# Engineering a nanobody against a RelE/ParE family toxin

The nanobody covered a largely helical surface of its target, a type II toxin-antitoxin system RelE/ParE family toxin from Actinomycetota. Hydrophobic side chains dominated this patch, which also included an accessible strand edge and several charged residues. All structures and binding outcomes described here came from computation, and none from experiment.

Target sequence: MTERRDVRVSAQFFEDLDRQLDTERGHNGEPSAIDFQSIELIEIVEWFATDFDSLPPVFDGRSDYRVLIKNGILVRAMRVVGVLASDGAIELVGLDLDLRMGWD

Starting nanobody: EVQLVESGGGLVQAGGSLRLFCAASGFTLSSYNVAWLRQAPGKRREWVAMIDTDGDTKYADSVKDRFTISRDNAKNTVSLQMNSLKPEDTAIYFCAAFVWERSGWSSQNIHWGQGTQVTVSS

Predicted starting complex, target first:
């Protein structure tokens, strides 16, 4: 059984999400914020719960902020920042999406 | 008192079928998004399929057209029909029930089952 950290998803993460995806699906096949939450977010949480220590650090000389960069299921790519909190949980604090899915 | 329990796992030959069940007690599963994830030895849990509260479904590319997730609200269950099984489908399969809340959400709010083993022999 793989040891797991608790993961919290911050208000800032959800603000980042809402800035990048609408509440409704886009005409160009863009997922909604709800689609992202239902499909992408649980896998993101699992990455941080199980693999935080293997993720690259964001800042030189400190290891508490780490970044996941991966292709998405619904989005082309994503960059997610998580931080190790004092209670040992991981807090997801940043999200950048690449939504380019094709040609003009 | 809140529990999810998976069942239906087993040993099956490649090309065969299995049906997994995820049964909830102590809460109403129809109010939750339900996902199946799987974990092969030495790997992280990976997402397989999901059914939301509206009944919309999504599948990982590796299982699309072979697996079908469905919900039976009267029995408070979700099931995963797995057809055309391959050895690479061998894993422990977990169901997860979750709702995203924008304030104070924690991974401890995900209801997980204990897992059921699926082994596909060639």

Residues are numbered sequentially along each chain, not by an antibody scheme. The binder's third complementarity-determining region (CDR3) ran along the target strand and lay against the helices, with support from CDR2 and the framework. Each candidate was made from the running best, initially the starting design, and compared with it.

1. R102Y replaced a CDR3 arginine that lay against target Phe14, formed a salt bridge with Asp18 and hydrogen-bonded to Gln37. Predicted binding was reduced. Tyrosine reached all three partners but offered Asp18 only packing and a neutral hydrogen bond, suggesting that the positive charge mattered.

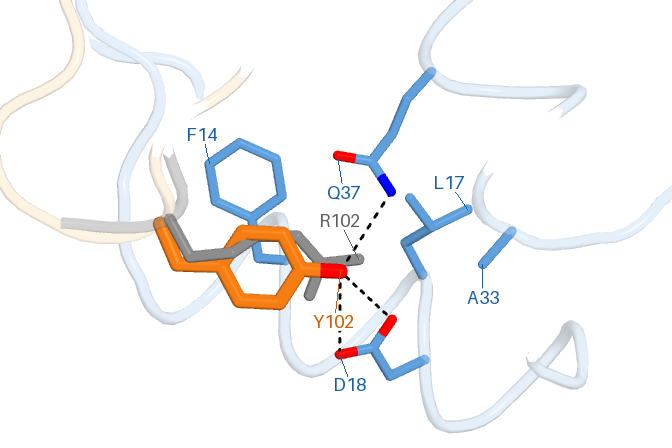
R102Y is shown with the old side chain in gray, the new one in orange, and target residues, including Phe14, Asp18 and Gln37, in blue. In every panel, a dashed line is a polar contact in that particular model; the text follows the consensus of the predictions, so the two can differ.

2. S106T+Q108S altered two CDR3 residues: Ser106 grazed target Val7 and Arg8, while Gln108 rested on Asp6 and hydrogen-bonded to it. Predicted binding was essentially unchanged. Thr106 settled against Arg8 and binder Trp100 gained contact with target Val45, but Ser108 had no steady partner. The gains and the loss may have balanced.

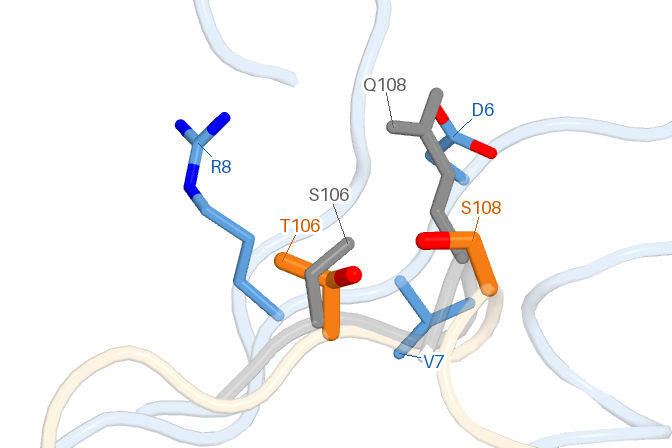
S106T+Q108S is shown beside target Asp6, Val7 and Arg8.

3. F98N+E101W changed CDR3 Phe98, which contacted target Ser38 and Ile42, and Glu101, which only brushed Phe14. The candidate was about level with the running best by the score. Asn98 made only slight contact, while the Trp101 backbone hydrogen-bonded to target Gln37. Among other adjustments, binder Lys58 met target Leu74 and binder Trp112 left target Glu46, so the contacts appeared to be redistributed without net benefit.

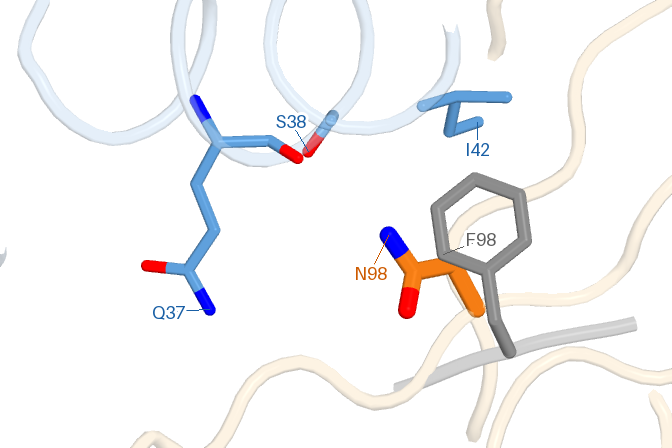
F98N is shown with target Gln37, Ser38 and Ile42.

4. S106T alone added a methyl group to the serine bordering target Val7 and Arg8. Predicted binding stayed about the same. Threonine leaned on Arg8, and the backbone of binder Trp47 gained a hydrogen bond to target Glu43, but these additions were apparently worth little.

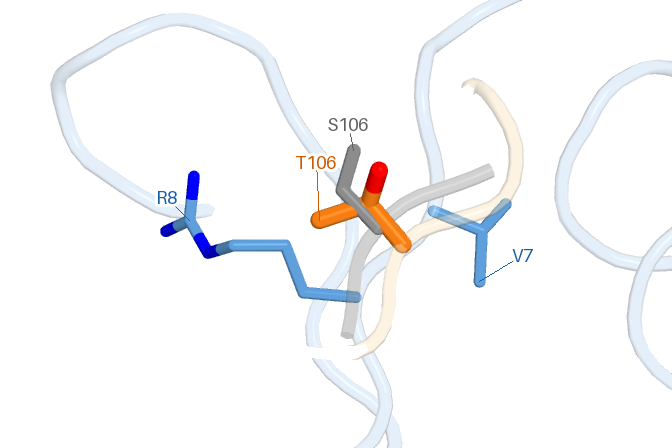
S106T is shown next to target Val7 and Arg8.

5. W100I replaced a CDR3 tryptophan that lay on target Gln37 and Leu41 and hydrogen-bonded to the Gln37 backbone. Predicted binding was improved, and the candidate became the running best. Isoleucine gave up that hydrogen bond but kept both packing partners and added target Phe14. A compact, branched side chain probably fitted this hydrophobic patch better than the broad indole.

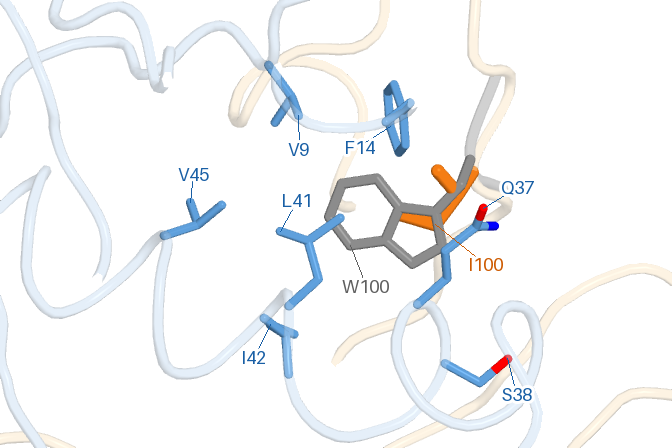
W100I is shown among target residues including Phe14, Gln37 and Leu41.

6. S106T was next made in the design carrying W100I, where Ser106 already rested against target Arg8. Predicted binding was effectively unchanged. Threonine preserved that contact, while binder Trp105 lost its backbone hydrogen bond with target Val9. The extra methyl group seemed to offer no advantage over serine.

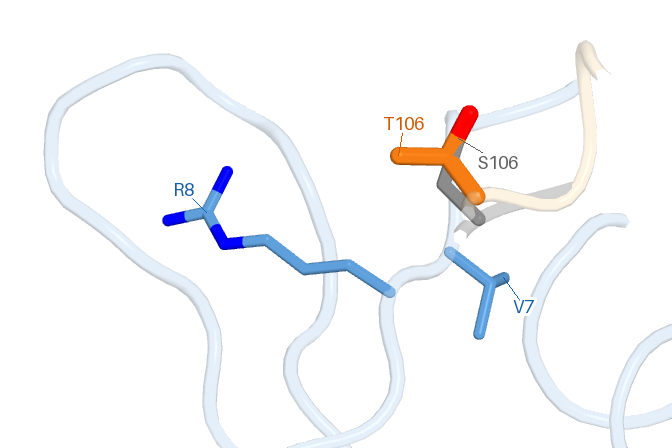
S106T is shown with target Val7 and Arg8.

7. R102I put a branched hydrocarbon in place of the arginine that engaged target Phe14, Asp18 and Gln37. The candidate was far inferior by the score. It could not be placed reliably on the target, so its contacts were unknown. Isoleucine's inability to supply either of arginine's polar interactions was a plausible contributor.

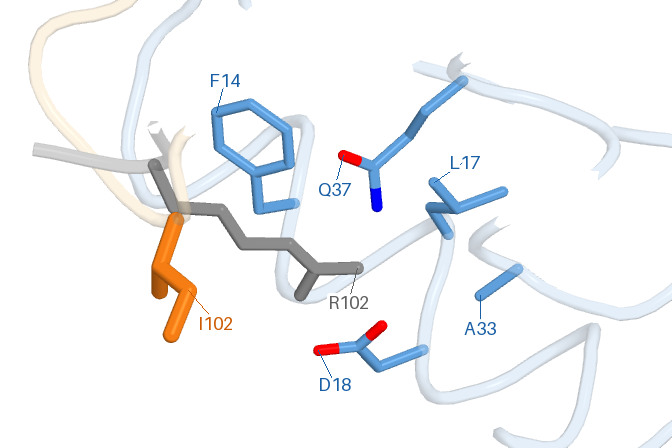
R102I is shown with target Phe14, Asp18 and Gln37.

8. I110S exchanged a CDR3 isoleucine, seated against target Ile42, for a small polar residue. Predicted binding was greatly reduced. Serine held no lasting contact with the target, which suggested that covering this hydrophobic part of the helix was important.

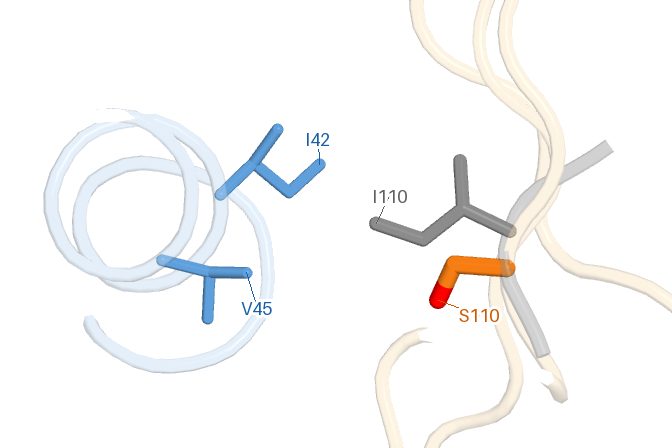
I110S is shown facing target Ile42 and Val45.

9. R102S shortened the side chain that spanned target Phe14, Asp18 and Gln37. The replacement was expected to reduce affinity. Serine still touched Phe14, but the salt bridge and hydrogen bond disappeared. Polarity alone was apparently insufficient without arginine's reach and charge.

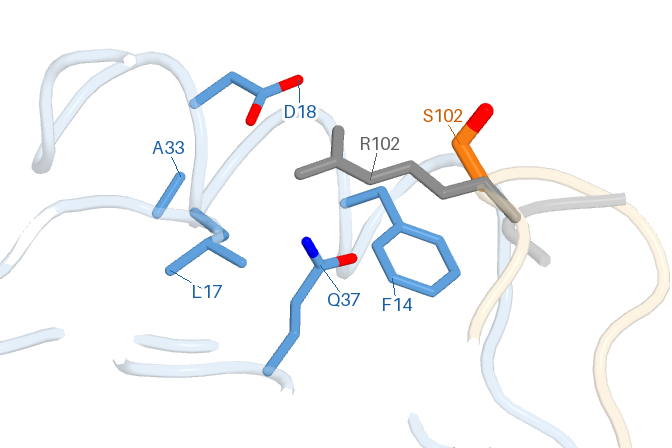
R102S is shown near target Phe14, Asp18 and Gln37.

10. R102Y was tried in the W100I background, where arginine had the same target partners, Phe14, Asp18 and Gln37. Predicted binding was reduced. This time tyrosine merely skimmed all three. Its contacts differed between the two backgrounds, but both lacked the salt bridge, making that loss the likely common cause.

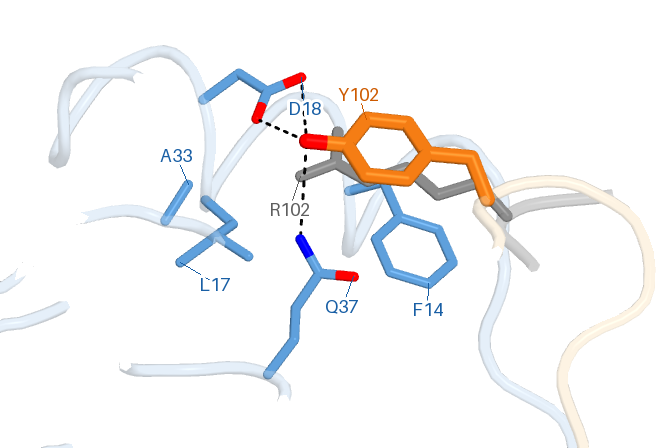
R102Y is shown alongside target Phe14, Asp18 and Gln37.

11. R102A cut the arginine contacting target Phe14, Asp18 and Gln37 back to a methyl group. By the score, this candidate was inferior. Alanine retained only a glancing contact with Phe14, again consistent with a need for a long, positively charged side chain.

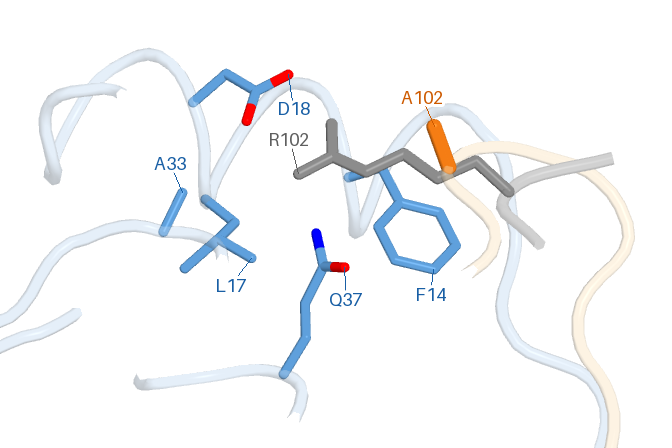
R102A is shown opposite target Phe14, Asp18 and Gln37.

12. W105Y changed a CDR3 tryptophan whose backbone paired with target Val9 and which also lay against Val9 and Val45. The replacement was expected to enhance affinity and joined W100I in the running best. Tyrosine kept both interactions with Val9 and traded Val45 for target Phe14 and Leu41, where the smaller ring probably sat more snugly. Binder Arg102 also gained packing against target Gln37, and framework Arg45 no longer approached the like-charged target Arg4.

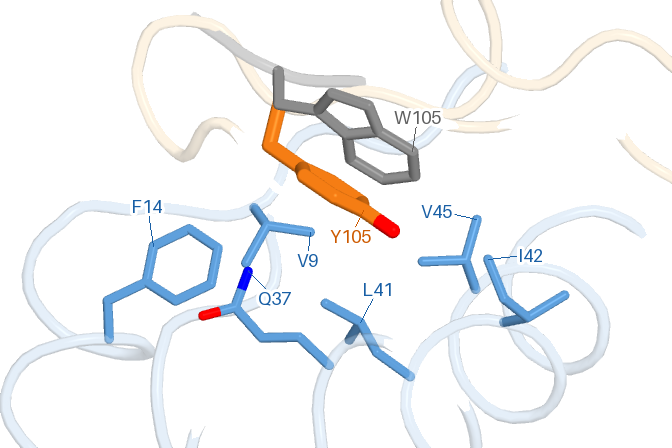
W105Y is shown among target residues including Val9, Phe14, Leu41 and Val45.

13. F98G+Q108K removed the CDR3 ring that lay on target Ser38 and Ile42 and replaced the glutamine hydrogen-bonded to Asp6. Predicted binding was improved, and both replacements were carried forward. Lys108 formed a salt bridge with Asp6. Gly98 had no stable contact, but CDR1 Asn33 now hydrogen-bonded to target Ser38, and framework Leu37 met target Glu43. Meanwhile, binder Arg44 left target Trp47 and Asp51, and binder Arg45 lost a salt bridge with target Glu46. The new charge pair or the room left by the ring might have helped, but neither replacement was tested alone.

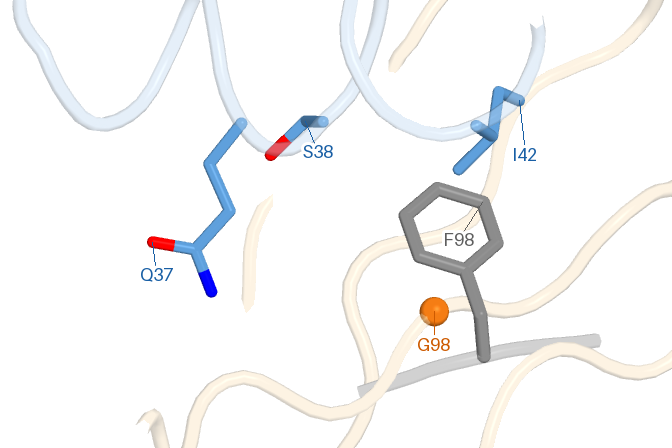
F98G is shown with target Gln37, Ser38 and Ile42.

14. A96K placed a long, charged side chain at the base of CDR3, where alanine scarcely reached target Ile42. Predicted binding was sharply reduced. Lysine lay against Ile42 and formed a salt bridge with target Glu43, so the contacts did not explain the result. Crowding or the cost of partly burying a charge were possibilities.

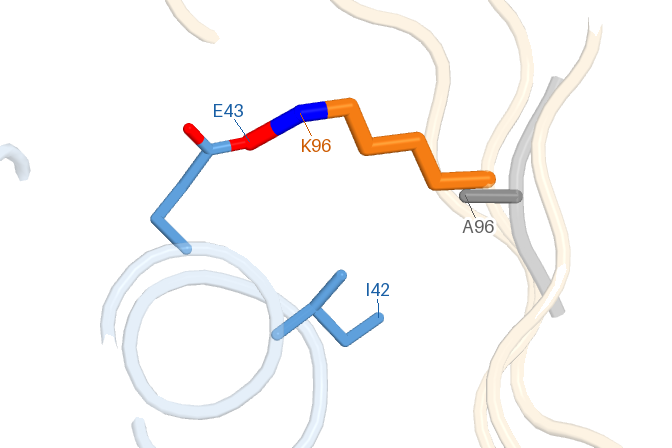
A96K is shown beside target Ile42 and Glu43.

15. Y105F removed the hydroxyl from the tyrosine that paired with the target backbone at Val9 and contacted Val9, Phe14, Gln37 and Leu41. The score placed this candidate far below the running best. Phenylalanine kept all those contacts, leaving no clear local explanation. Elsewhere some packing was gained, but binder Arg45 lost a salt bridge with target Glu43, and the backbones of binder Thr57 and Val99 lost hydrogen bonds to target Arg25 and Gln37, respectively. The hydroxyl may have supported the interface indirectly.

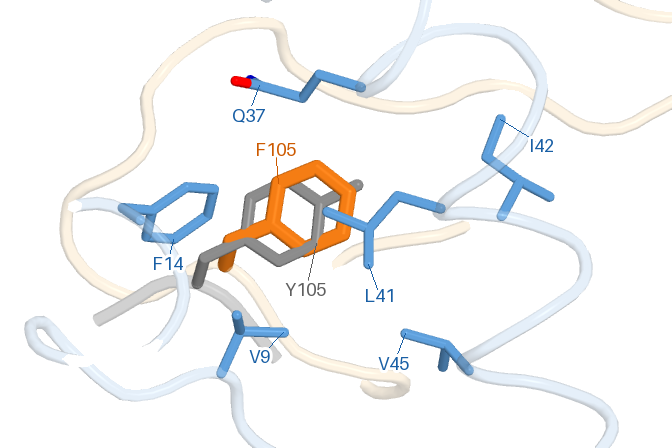
Y105F is shown with target Val9, Phe14, Gln37 and Leu41.

16. S106E introduced a negative charge where serine rested on target Arg8. The replacement was expected to reduce affinity substantially. Glutamate touched Arg8 without forming a salt bridge, while binder Asn33 and Met50 lost packing against target Ser38, and binder Leu37 left target Glu43. The longer, charged side chain may have disturbed the seating of the nanobody.

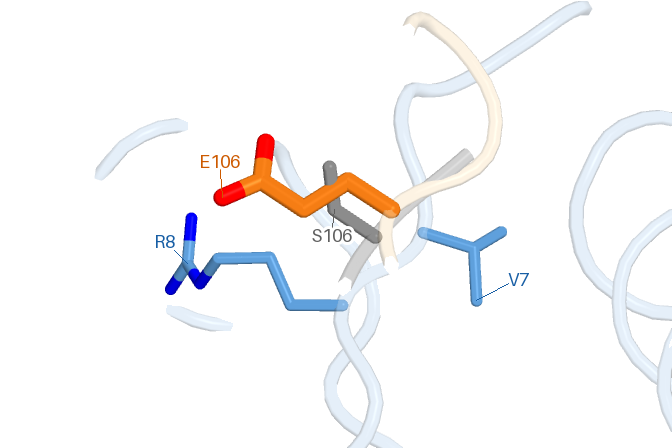
S106E is shown next to target Val7 and Arg8.

17. Y105L+S106Y changed both the tyrosine lying on target Val9, Phe14, Gln37 and Leu41 and the serine beside Arg8. Predicted binding was much reduced, and the pose shifted. Leu105 moved to target Asp6 and Arg8, while Tyr106 paired with the Val7 backbone, hydrogen-bonded to the Gln37 backbone and covered Val9, Leu41 and Val45. The new tyrosine thus took over much of the old one's site, apparently at a cost: despite some gains elsewhere, binder Leu37 and Arg45 lost their interactions with target Glu43, and binder Met50 left target Ser38.

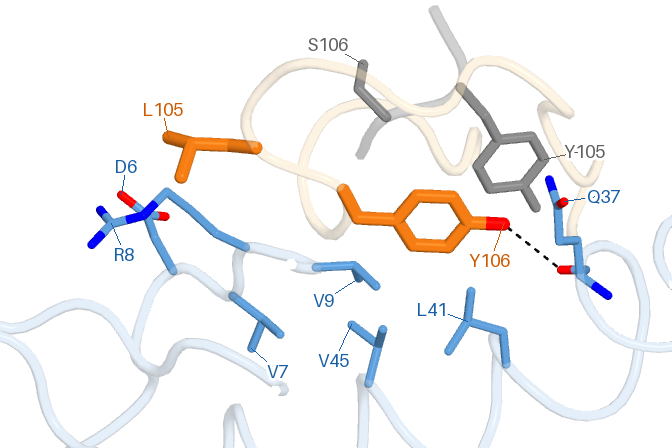
Y105L+S106Y is shown with the old binder laid onto the new pose, near target Asp6, Val7, Arg8, Val9 and Leu41.

18. M50Q+S106P replaced the CDR2 methionine lying on target Ser38 and Ile39, together with the CDR3 serine against Arg8. The candidate was markedly inferior by the score, and no trustworthy pose emerged. Glutamine might have suited the hydrophobic Ile39 poorly, or proline might have distorted the strand-pairing segment; their effects could not be separated.

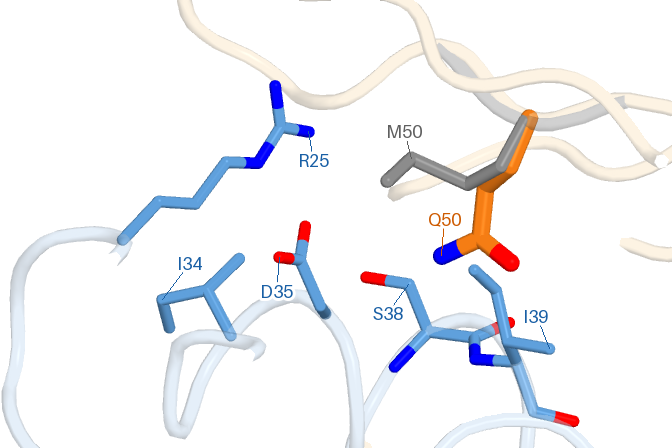
M50Q is shown with the variant laid onto the earlier design's pose, near target Asp35, Ser38 and Ile39.

The overall best was candidate 13, carrying F98G+W100I+W105Y+Q108K. Its interface was modelled with confidence, and its predicted binding was greatly improved over the start.

Final nanobody: EVQLVESGGGLVQAGGSLRLFCAASGFTLSSYNVAWLRQAPGKRREWVAMIDTDGDTKYADSVKDRFTISRDNAKNTVSLQMNSLKPEDTAIYFCAAGVIERSGYSSKNIHWGQGTQVTVSS

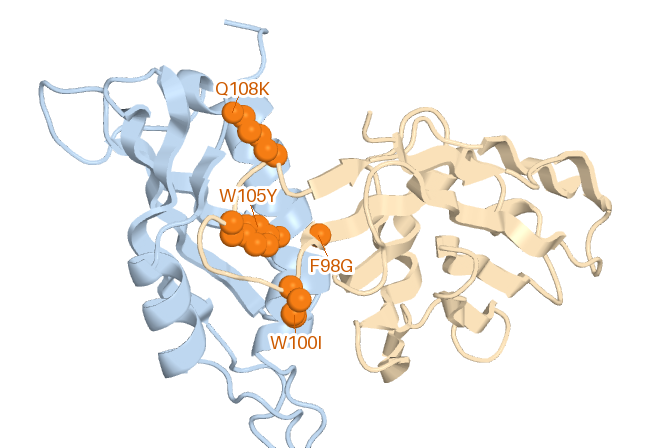
The final complex is shown with the target in pale blue, the binder in pale orange and the side chains that differ from the start as orange spheres.

The predictions favored a CDR3 that paired with the target strand, through the backbones of binder Tyr105 and Ser107 with target Val9 and Val7, and covered the neighboring hydrophobic surface. Isoleucine at binder position 100 and tyrosine at 105 were each preferred to tryptophan, and Ile110 supplied hydrophobic cover for target Ile42 and Val45. Binder Trp47 and Met50 extended the packing over target Ile39, although neither was varied alone.

They also favored positive charges facing the target's aspartates: binder Arg102, which outscored every alternative tried, at Asp18, and binder Lys108, introduced together with Gly98, at Asp6. Binder position 106 accepted the small serine or threonine. The changes to avoid, by these predictions, were replacing Arg102, removing the Tyr105 hydroxyl, making position 110 small and polar, and placing lysine at 96 or glutamate at 106, even though an opposite charge lay near each.